Researcher: The target is alpha-ribazole phosphatase: MTQNATPAGATTILLIRHGETAWNAERRLQGHLDIALNAEGERQAAALGAALAGERIDLVVSSDLARARQTAEAIVRARGPHGIDRPGPQRDPQLRERCYGGFEGLLYSEIAARFPLEFAAWQARNVDAVLPPGKNQGETFRSFYERATKAILGHAARHPGQTLALVAHGGVLECAYRAALGLPLETPRDFKVHNASINRFVVEQGCLTLVSWGEIGHLRQTALDDLP

The starting nanobody, numbered sequentially, is: EVQLVESGGGLVQPGRSLTLSCAASGFTISGNTMGWYRQAPGKQRELVAAIYEDNSQYADSVKGRFTISRDNAKNSIYLQMNSLRPEDTALYYCALFVVEDGDQDDEGGVYWGQGTQVTVSS

Modelled complex:
């Protein structure tokens, strides 16, 4: 590293996965279905808010799905009335999880049982595979990647030099990771995406750079403190 | 270590039949999705057939001609290929799709065999 200085005008992004839901715990696919945090997810959101309370955050944006919104509200609440310039959190439906079409609401085992061909394509990372029809129109992974990265970069472009907290979903975090590291969409996912993790990026001139990934220390410390 | 070993490929004339086998070791196929893929020269790997328990499904290009089956006792799957055409010429791969228990953030694992060549030529 020839220089450690943050570039002038760069936007800092804290990209955060929402806290746990009942459907995360049972491995039921959510997508665009509007599932709220469970009790553990609420504890995770509170721990996340406490961990971030002393950090500079100029704006909090979340996906409009309840699990993301509730997590973002915990971040804002922990900062008190003088910690945020704007009423928050703001909502952006373009930060939603991948729409999974006919897979939504099913356990992974039910998906495998009902749709073995589509399940095989999904698990083999066919990024252009069409999902079975459902209540909502499913997205290919490629179209989802384009939507998610455009949304993240769009928020950064509107807020140069600022620090943004974006509360979103596991798939959105994956897309950002792949974009920042230049990973092809077809390659296996060998990185963890934990509920309530903090993942730090810098955006400069439309280029997303990973600073740190998978911060979960606030969760372990909370768990250890709960047990004498 | 998970191993998938395909066999049964070869050179055949159009209209004839072949049966491919895939023997799995190091992991039980019961309760998991298995599939057959193929890759022709210069083309992308494509899914041919998949099976989960008693539910088998096929790509449109092979429906009515190919049959996937499973033998849990032998920890194996098979692909019966009838009425073969030159366009079925490809390297055929067996795949095992594992859904990992207890880790809700991980995608499952996909294990591939080395492949067995099927060539359909006059």
């Amino acid at each position: 590293m020839t220089q450690n200085a943050t570039p002038a005008g760069a936007t800092t992004i804290l990209l955060i996965r929402h806290g746990e839901t009942a459907w995360n715990a049972e491995r039921r696919l959510q997508g665009h279905l509007d599932i709220a945090l469970n009790a553990e997810g609420e504890r995770q959101a509170a721990a996340l808010g406490a961990a971030l309370a002393g950090e500079r955050i100029d704006l909090v944006v979340s996906s409009d799905l309840a699990r993301a919104r509730q997590t973002a509200e915990a971040i804002v609440r922990a900062r008190g009335p003088h910690g945020i310039d704007r009423p928050g959190p703001q909502r952006d439906p373009q930060l939603r999880e991948r729409c999974y079409g006919g897979f939504e609401g099913l356990l992974y085992s039910e998906i495998a049982a009902r749709f073995p061909l589509e399940f095989a394509a999904w698990q083999a990372r066919n990024v252009d595979a069409v999902l079975p029809p459902g209540k909502n129109q499913g997205e290919t992974f490629r179209s989802f990647y384009e939507r998610a990265t455009k949304a993240i970069l769009g928020h950064a472009a509107r807020h140069p030099g600022q620090t943004l907290a974006l509360v979103a979903h596991g798939g959105v975090l994956e897309c950002a990771y792949r974009a920042a590291l230049g990973l092809p969409l077809e390659t296996p996912r060998d990185f963890k995406v934990h509920n309530a993790s903090i993942n730090r990026f810098v955006v400069e001139q439309g280029c997303l750079t990973l600073v740190s990934w998978g911060e979960i220390g606030h969760l372990r410390q909370t768990a250890l403190d709960d047990l004498p | 270590e998970v191993q998938l070993v395909e066999s049964g490929g070869g050179l055949v004339q159009p209209g004839r039949s072949l049966t491919l086998s895939c023997a799995a070791s190091g992991f039980t196929i019961s309760g998991n999705t298995m599939g057959w893929y193929r890759q022709a020269p210069g083309k992308q790997r494509e899914l041919v057939a998949a099976i989960y328990e008693d539910n088998s499904q096929y790509a449109d290009s092979v429906k009515g001609r190919f049959t996937i089956s499973r033998d849990n006792a032998k920890n194996s799957i098979y692909l019966q290929m009838n009425s073969l055409r030159p366009e079925d010429t490809a390297l055929y791969y067996c795949a095992l799709f594992v859904v990992e228990d207890g880790d809700q953030d991980d995608e499952g694992g996909v294990y591939w065999g080395q492949g067995t060549q099927v060539t359909v030529s006059s």

Modeller: All structures and outcomes here reflect a computed view of the interface, not laboratory measurements.

Researcher: The binder's Tyr52, in CDR2, rests against target Ala112 and Ala113. What does Y52F do?

Modeller: Predicted affinity is higher, and this variant becomes the incumbent. Phe52 keeps both contacts, and the small nonpolar alanines probably suit a ring without a hydroxyl. Elsewhere, binder Val99 shifts from target Tyr108 toward Ala112, and binder Glu107 loses its salt bridge to target Arg125.

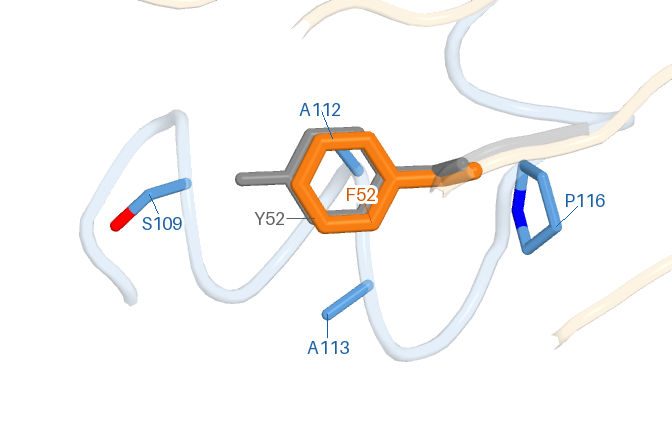
Y52F is shown with the old side chain gray, the new one orange, and target Ser109, Ala112, Ala113 and Pro116 blue. Each close-up shows one of several predicted models, with close polar atoms joined by dashes; the discussion ignores those that don't recur across predictions.

Researcher: In CDR3, Val99 touches target Ser109, Ala112 and Phe119. How does V99Y fare?

Modeller: It comes out far behind in the prediction. No reliable binding arrangement emerges, so its contacts are unknown. A long aromatic side chain may not fit where the compact valine sits.

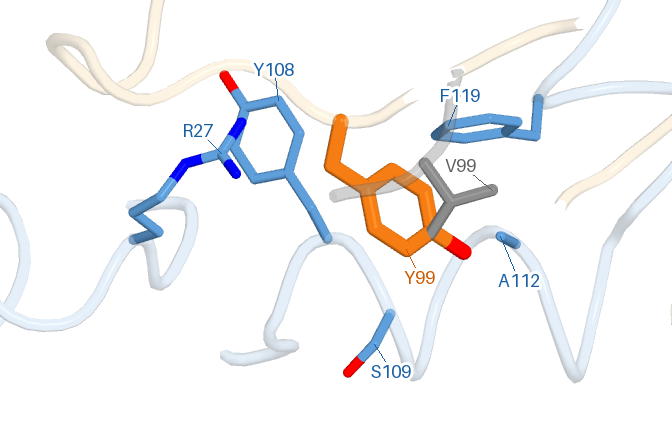
V99Y is shown with target Tyr108, Ser109, Ala112 and Phe119.

Researcher: Asp105, in the same loop, forms a salt bridge with target Lys192. What about D105N?

Modeller: Predicted binding is about the same, so the incumbent stays. Neutral Asn105 has no lasting partner, while binder Asp101 gains a hydrogen bond to the backbone of target Tyr108. Either that compensates or the salt bridge contributes little.

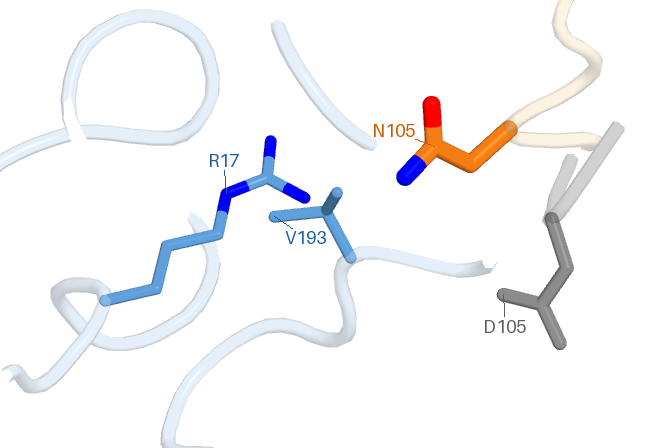
D105N appears near target Arg17 and Val193, with the old binder superimposed on the new pose.

Researcher: The binder's Gln57 lies against target Pro116 and Leu117. What happens with Q57F?

Modeller: It is predicted to destabilize the complex severely, and the binder cannot be placed with confidence. Although both neighbors are nonpolar, the site may need glutamine's flexibility or its polar tip, which bonds to the backbone of target Leu117 in some of the modelled structures.

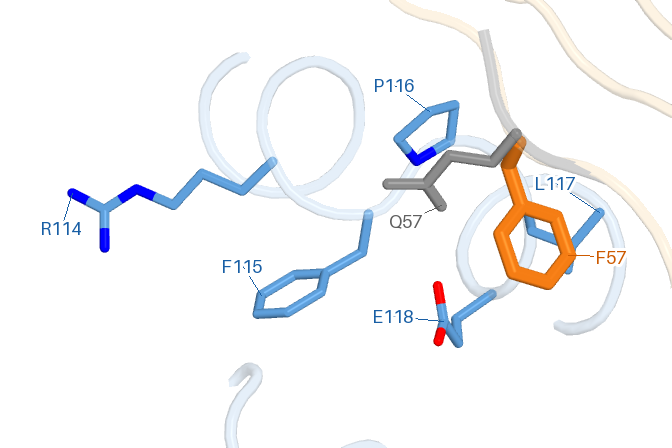
Q57F is overlaid on the earlier pose, beside target Pro116, Leu117 and Glu118.

Researcher: Binder Phe52 contacts target Ala112 and Ala113, and binder Val99 contacts target Ser109, Ala112 and Phe119. What does F52Y+V99F give?

Modeller: Predicted binding is much weaker. Tyr52 touches the same alanines, and Phe99 keeps valine's partners while adding target Tyr108. Restoring tyrosine undoes the earlier gain, and a ring at 99 plausibly adds crowding, as suspected for V99Y. Touching more of the target need not mean fitting it better.

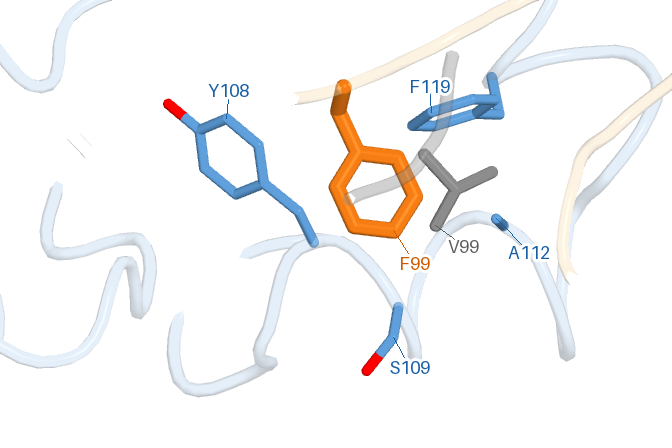
The V99F mutation is shown among target Tyr108, Ser109, Ala112 and Phe119.

Researcher: Phe97 in CDR3 covers target Ala120, Gln123 and Ala124. How does F97M compare?

Modeller: It is roughly level in the prediction, and Phe97 stays. Met97 reaches Ala120 and Gln123 but not Ala124. Meanwhile, binder Asp105 gains a salt bridge to target Arg17 and a backbone hydrogen bond to Arg189, and binder Asp106 pairs with target Lys192. Methionine seems to preserve enough nonpolar packing, though those loop contacts could mask a loss.

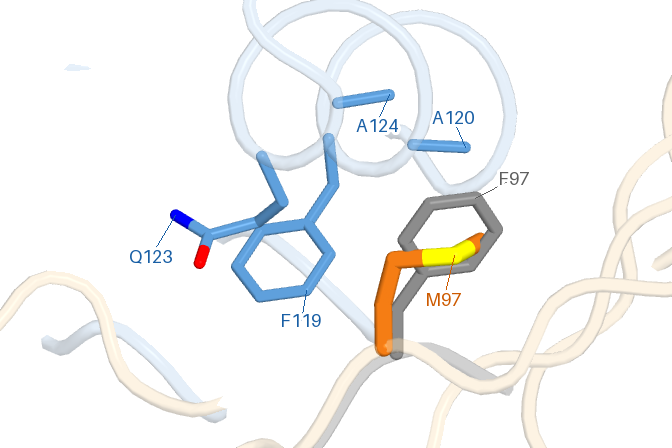
F97M is shown against target Phe119, Ala120, Gln123 and Ala124.

Researcher: Back at binder Val99, next to target Ser109, Ala112 and Phe119, what does V99I do?

Modeller: Predicted affinity is essentially unchanged, so valine remains. Ile99 touches target Tyr108 and Phe119. Set beside the aromatic variants, this suggests that the site accepts branched aliphatic side chains more readily than rings.

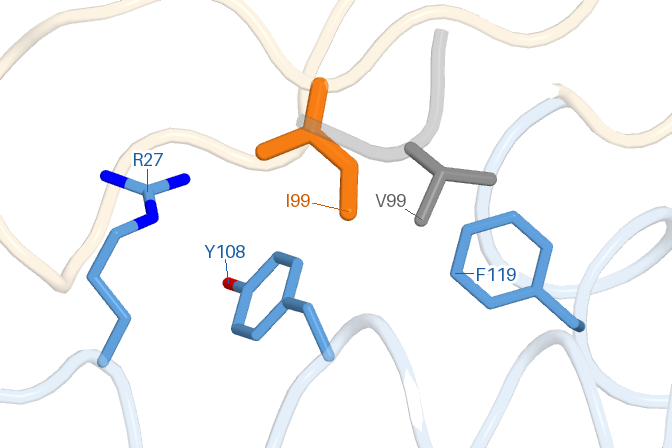
V99I appears with target Arg27, Tyr108 and Phe119, with the old binder aligned to the new pose.

Researcher: Thr33 in CDR1 leans on target Phe119. What follows from T33V?

Modeller: It is predicted to boost binding and joins Y52F in the incumbent. Val33 keeps Phe119 and also reaches target Ala112. Swapping a hydroxyl for a methyl preserves the branched shape, and probably matches this nonpolar patch better.

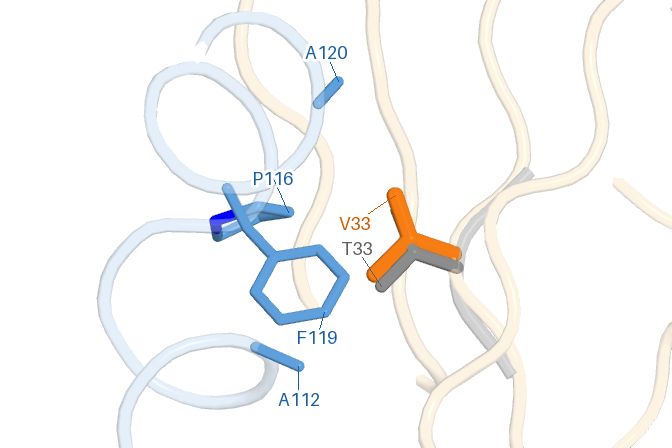
T33V is shown with target Ala112, Pro116, Phe119 and Ala120.

Researcher: Ala50 in CDR2 sits against target Pro116 and Leu117. And A50I?

Modeller: Predicted affinity is lower, so alanine stays. Ile50 keeps both partners, but its binder neighbors lose contacts: Tyr37 its hydrogen bond to the backbone of target Ala120, Leu47 its packing against that alanine, and Asn55 its contact with target Pro116. The larger side chain likely wedges the surfaces apart.

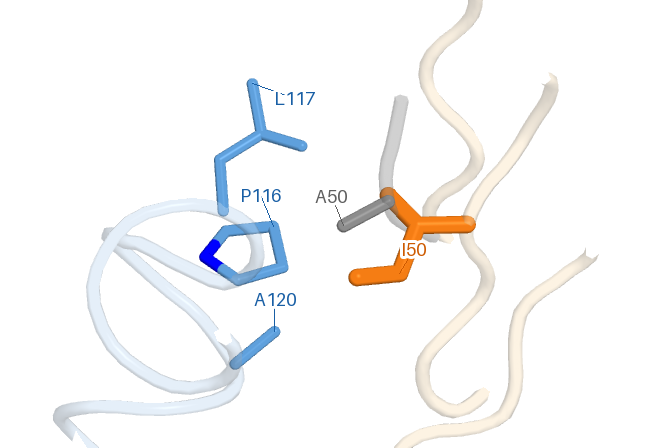
A50I is shown facing target Pro116, Leu117 and Ala120.

Researcher: Binder Tyr58 only grazes target Leu117, and binder Asp106 has no consistent partner. What does Y58P+D106G do?

Modeller: The pair comes out ahead in the prediction, and both mutations enter the incumbent. Pro58 still just brushes Leu117, Gly106 holds no steady contact, and binder Gln57 loses a hydrogen bond to that leucine's backbone. These contacts don't explain the gain. Proline restricts a backbone and glycine frees it, so loop shape may matter, but neither mutation can be credited alone.

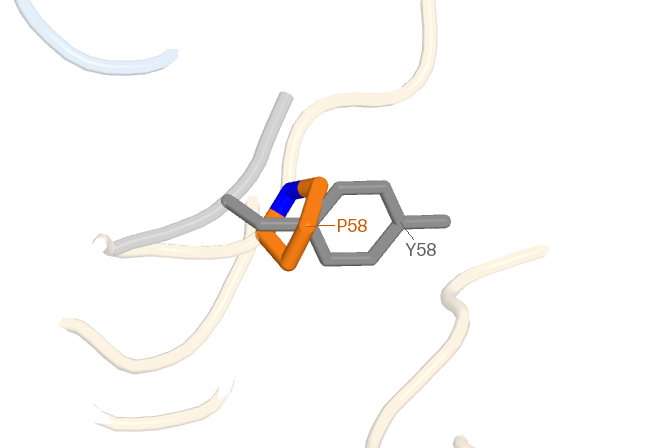
Y58P is shown with no target residue near enough to draw.

Researcher: Consider A50W+Q104W. Binder Ala50 meets target Pro116 and Leu117, while binder Gln104 skims target Arg17 and Val193.

Modeller: This variant is predicted to diminish binding sharply, and it yields no trustworthy pose. Tryptophan at 50 would fit the crowding inferred from A50I, although the one at 104 could also contribute.

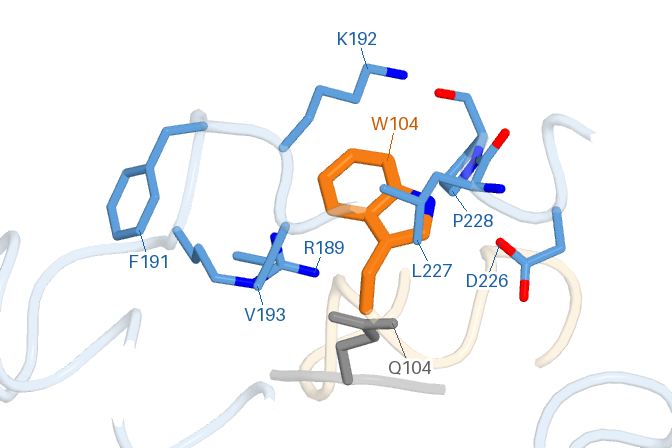
Q104W is overlaid on the earlier pose, near target Arg189, Lys192, Val193 and Asp226.

Researcher: Binder Val33 contacts target Ala112 and Phe119, and binder Asp101 hardly reaches target Arg27. How does V33I+D101Y turn out?

Modeller: Predicted binding is far weaker, and the incumbent stands. Ile33 adds target Pro116 to valine's contacts, while Tyr101 remains at the fringe of Arg27. Isoleucine may overfill its site, or replacing a charge with a ring may disturb CDR3. The two effects cannot be separated here.

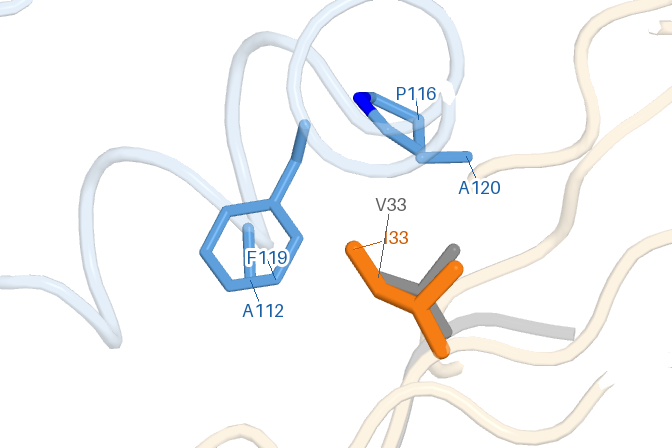
V33I is shown among target Ala112, Pro116, Phe119 and Ala120.

Researcher: Asp103 in CDR3 rests on target Tyr108. What about D103M?

Modeller: Predicted affinity hardly moves, so aspartate is retained. Met103 lies against target Arg27 instead, and binder Asp101 picks up target Ser109. This stretch appears able to trade contacts at little cost.

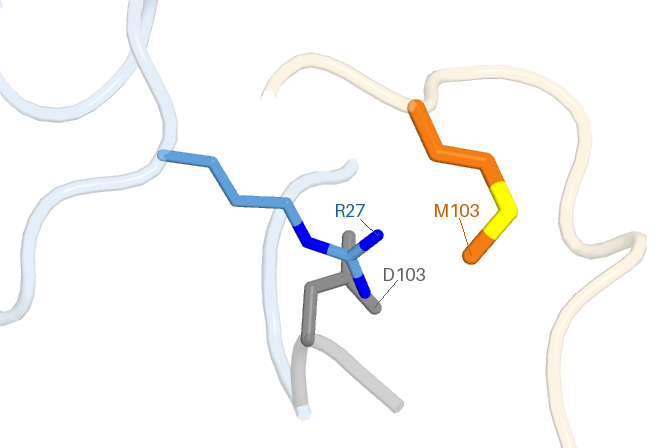
D103M appears beside target Arg27, with the old binder superimposed on the new pose.

Researcher: Ile51 in CDR2 has only a glancing contact with target Pro116. What does I51T change?

Modeller: The prediction is about even, and the mutation is not carried forward. Thr51 is just as marginal to Pro116, which probably explains why its polarity matters little.

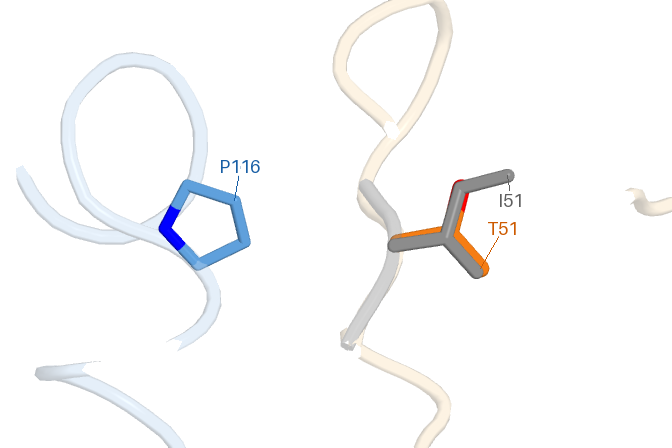
I51T is shown near target Pro116.

Researcher: Which design is best overall?

Modeller: The incumbent carrying T33V+Y52F+Y58P+D106G has a confidently modelled interface and much stronger predicted binding than the start. Its sequence is: EVQLVESGGGLVQPGRSLTLSCAASGFTISGNVMGWYRQAPGKQRELVAAIFEDNSQPADSVKGRFTISRDNAKNSIYLQMNSLRPEDTALYYCALFVVEDGDQDGEGGVYWGQGTQVTVSS

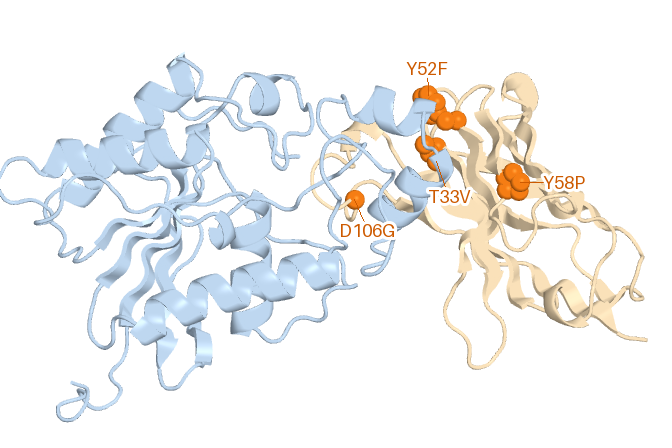
The whole complex shows the target in pale blue and the binder in pale orange, with side chains that differ from the start as orange spheres.

Researcher: What does this target want from a binder?

Modeller: The predictions favor closely fitted, mostly nonpolar packing against the target's helical surface from Tyr108 to Ala124. On the binder, that means valine at 33, phenylalanine at 52, a small alanine at 50, valine or isoleucine at 99, and phenylalanine or methionine at 97. Binder Gln57 lies over target Pro116 and Leu117.

Binder Leu47, Val110 and Trp112 extend the packing, while Tyr37 and Asn55 hydrogen-bond to the target backbone, though no variant tests these positions. Pro58 and Gly106 are favored as a pair, and the individual charges at binder positions 103 and 105 appear dispensable.

The predictions argue against extra bulk at 50, aromatic rings at 99, phenylalanine at 57 and the combination V33I+D101Y. On this surface, removing a hydroxyl while keeping the shape is predicted to serve better than enlarging a side chain.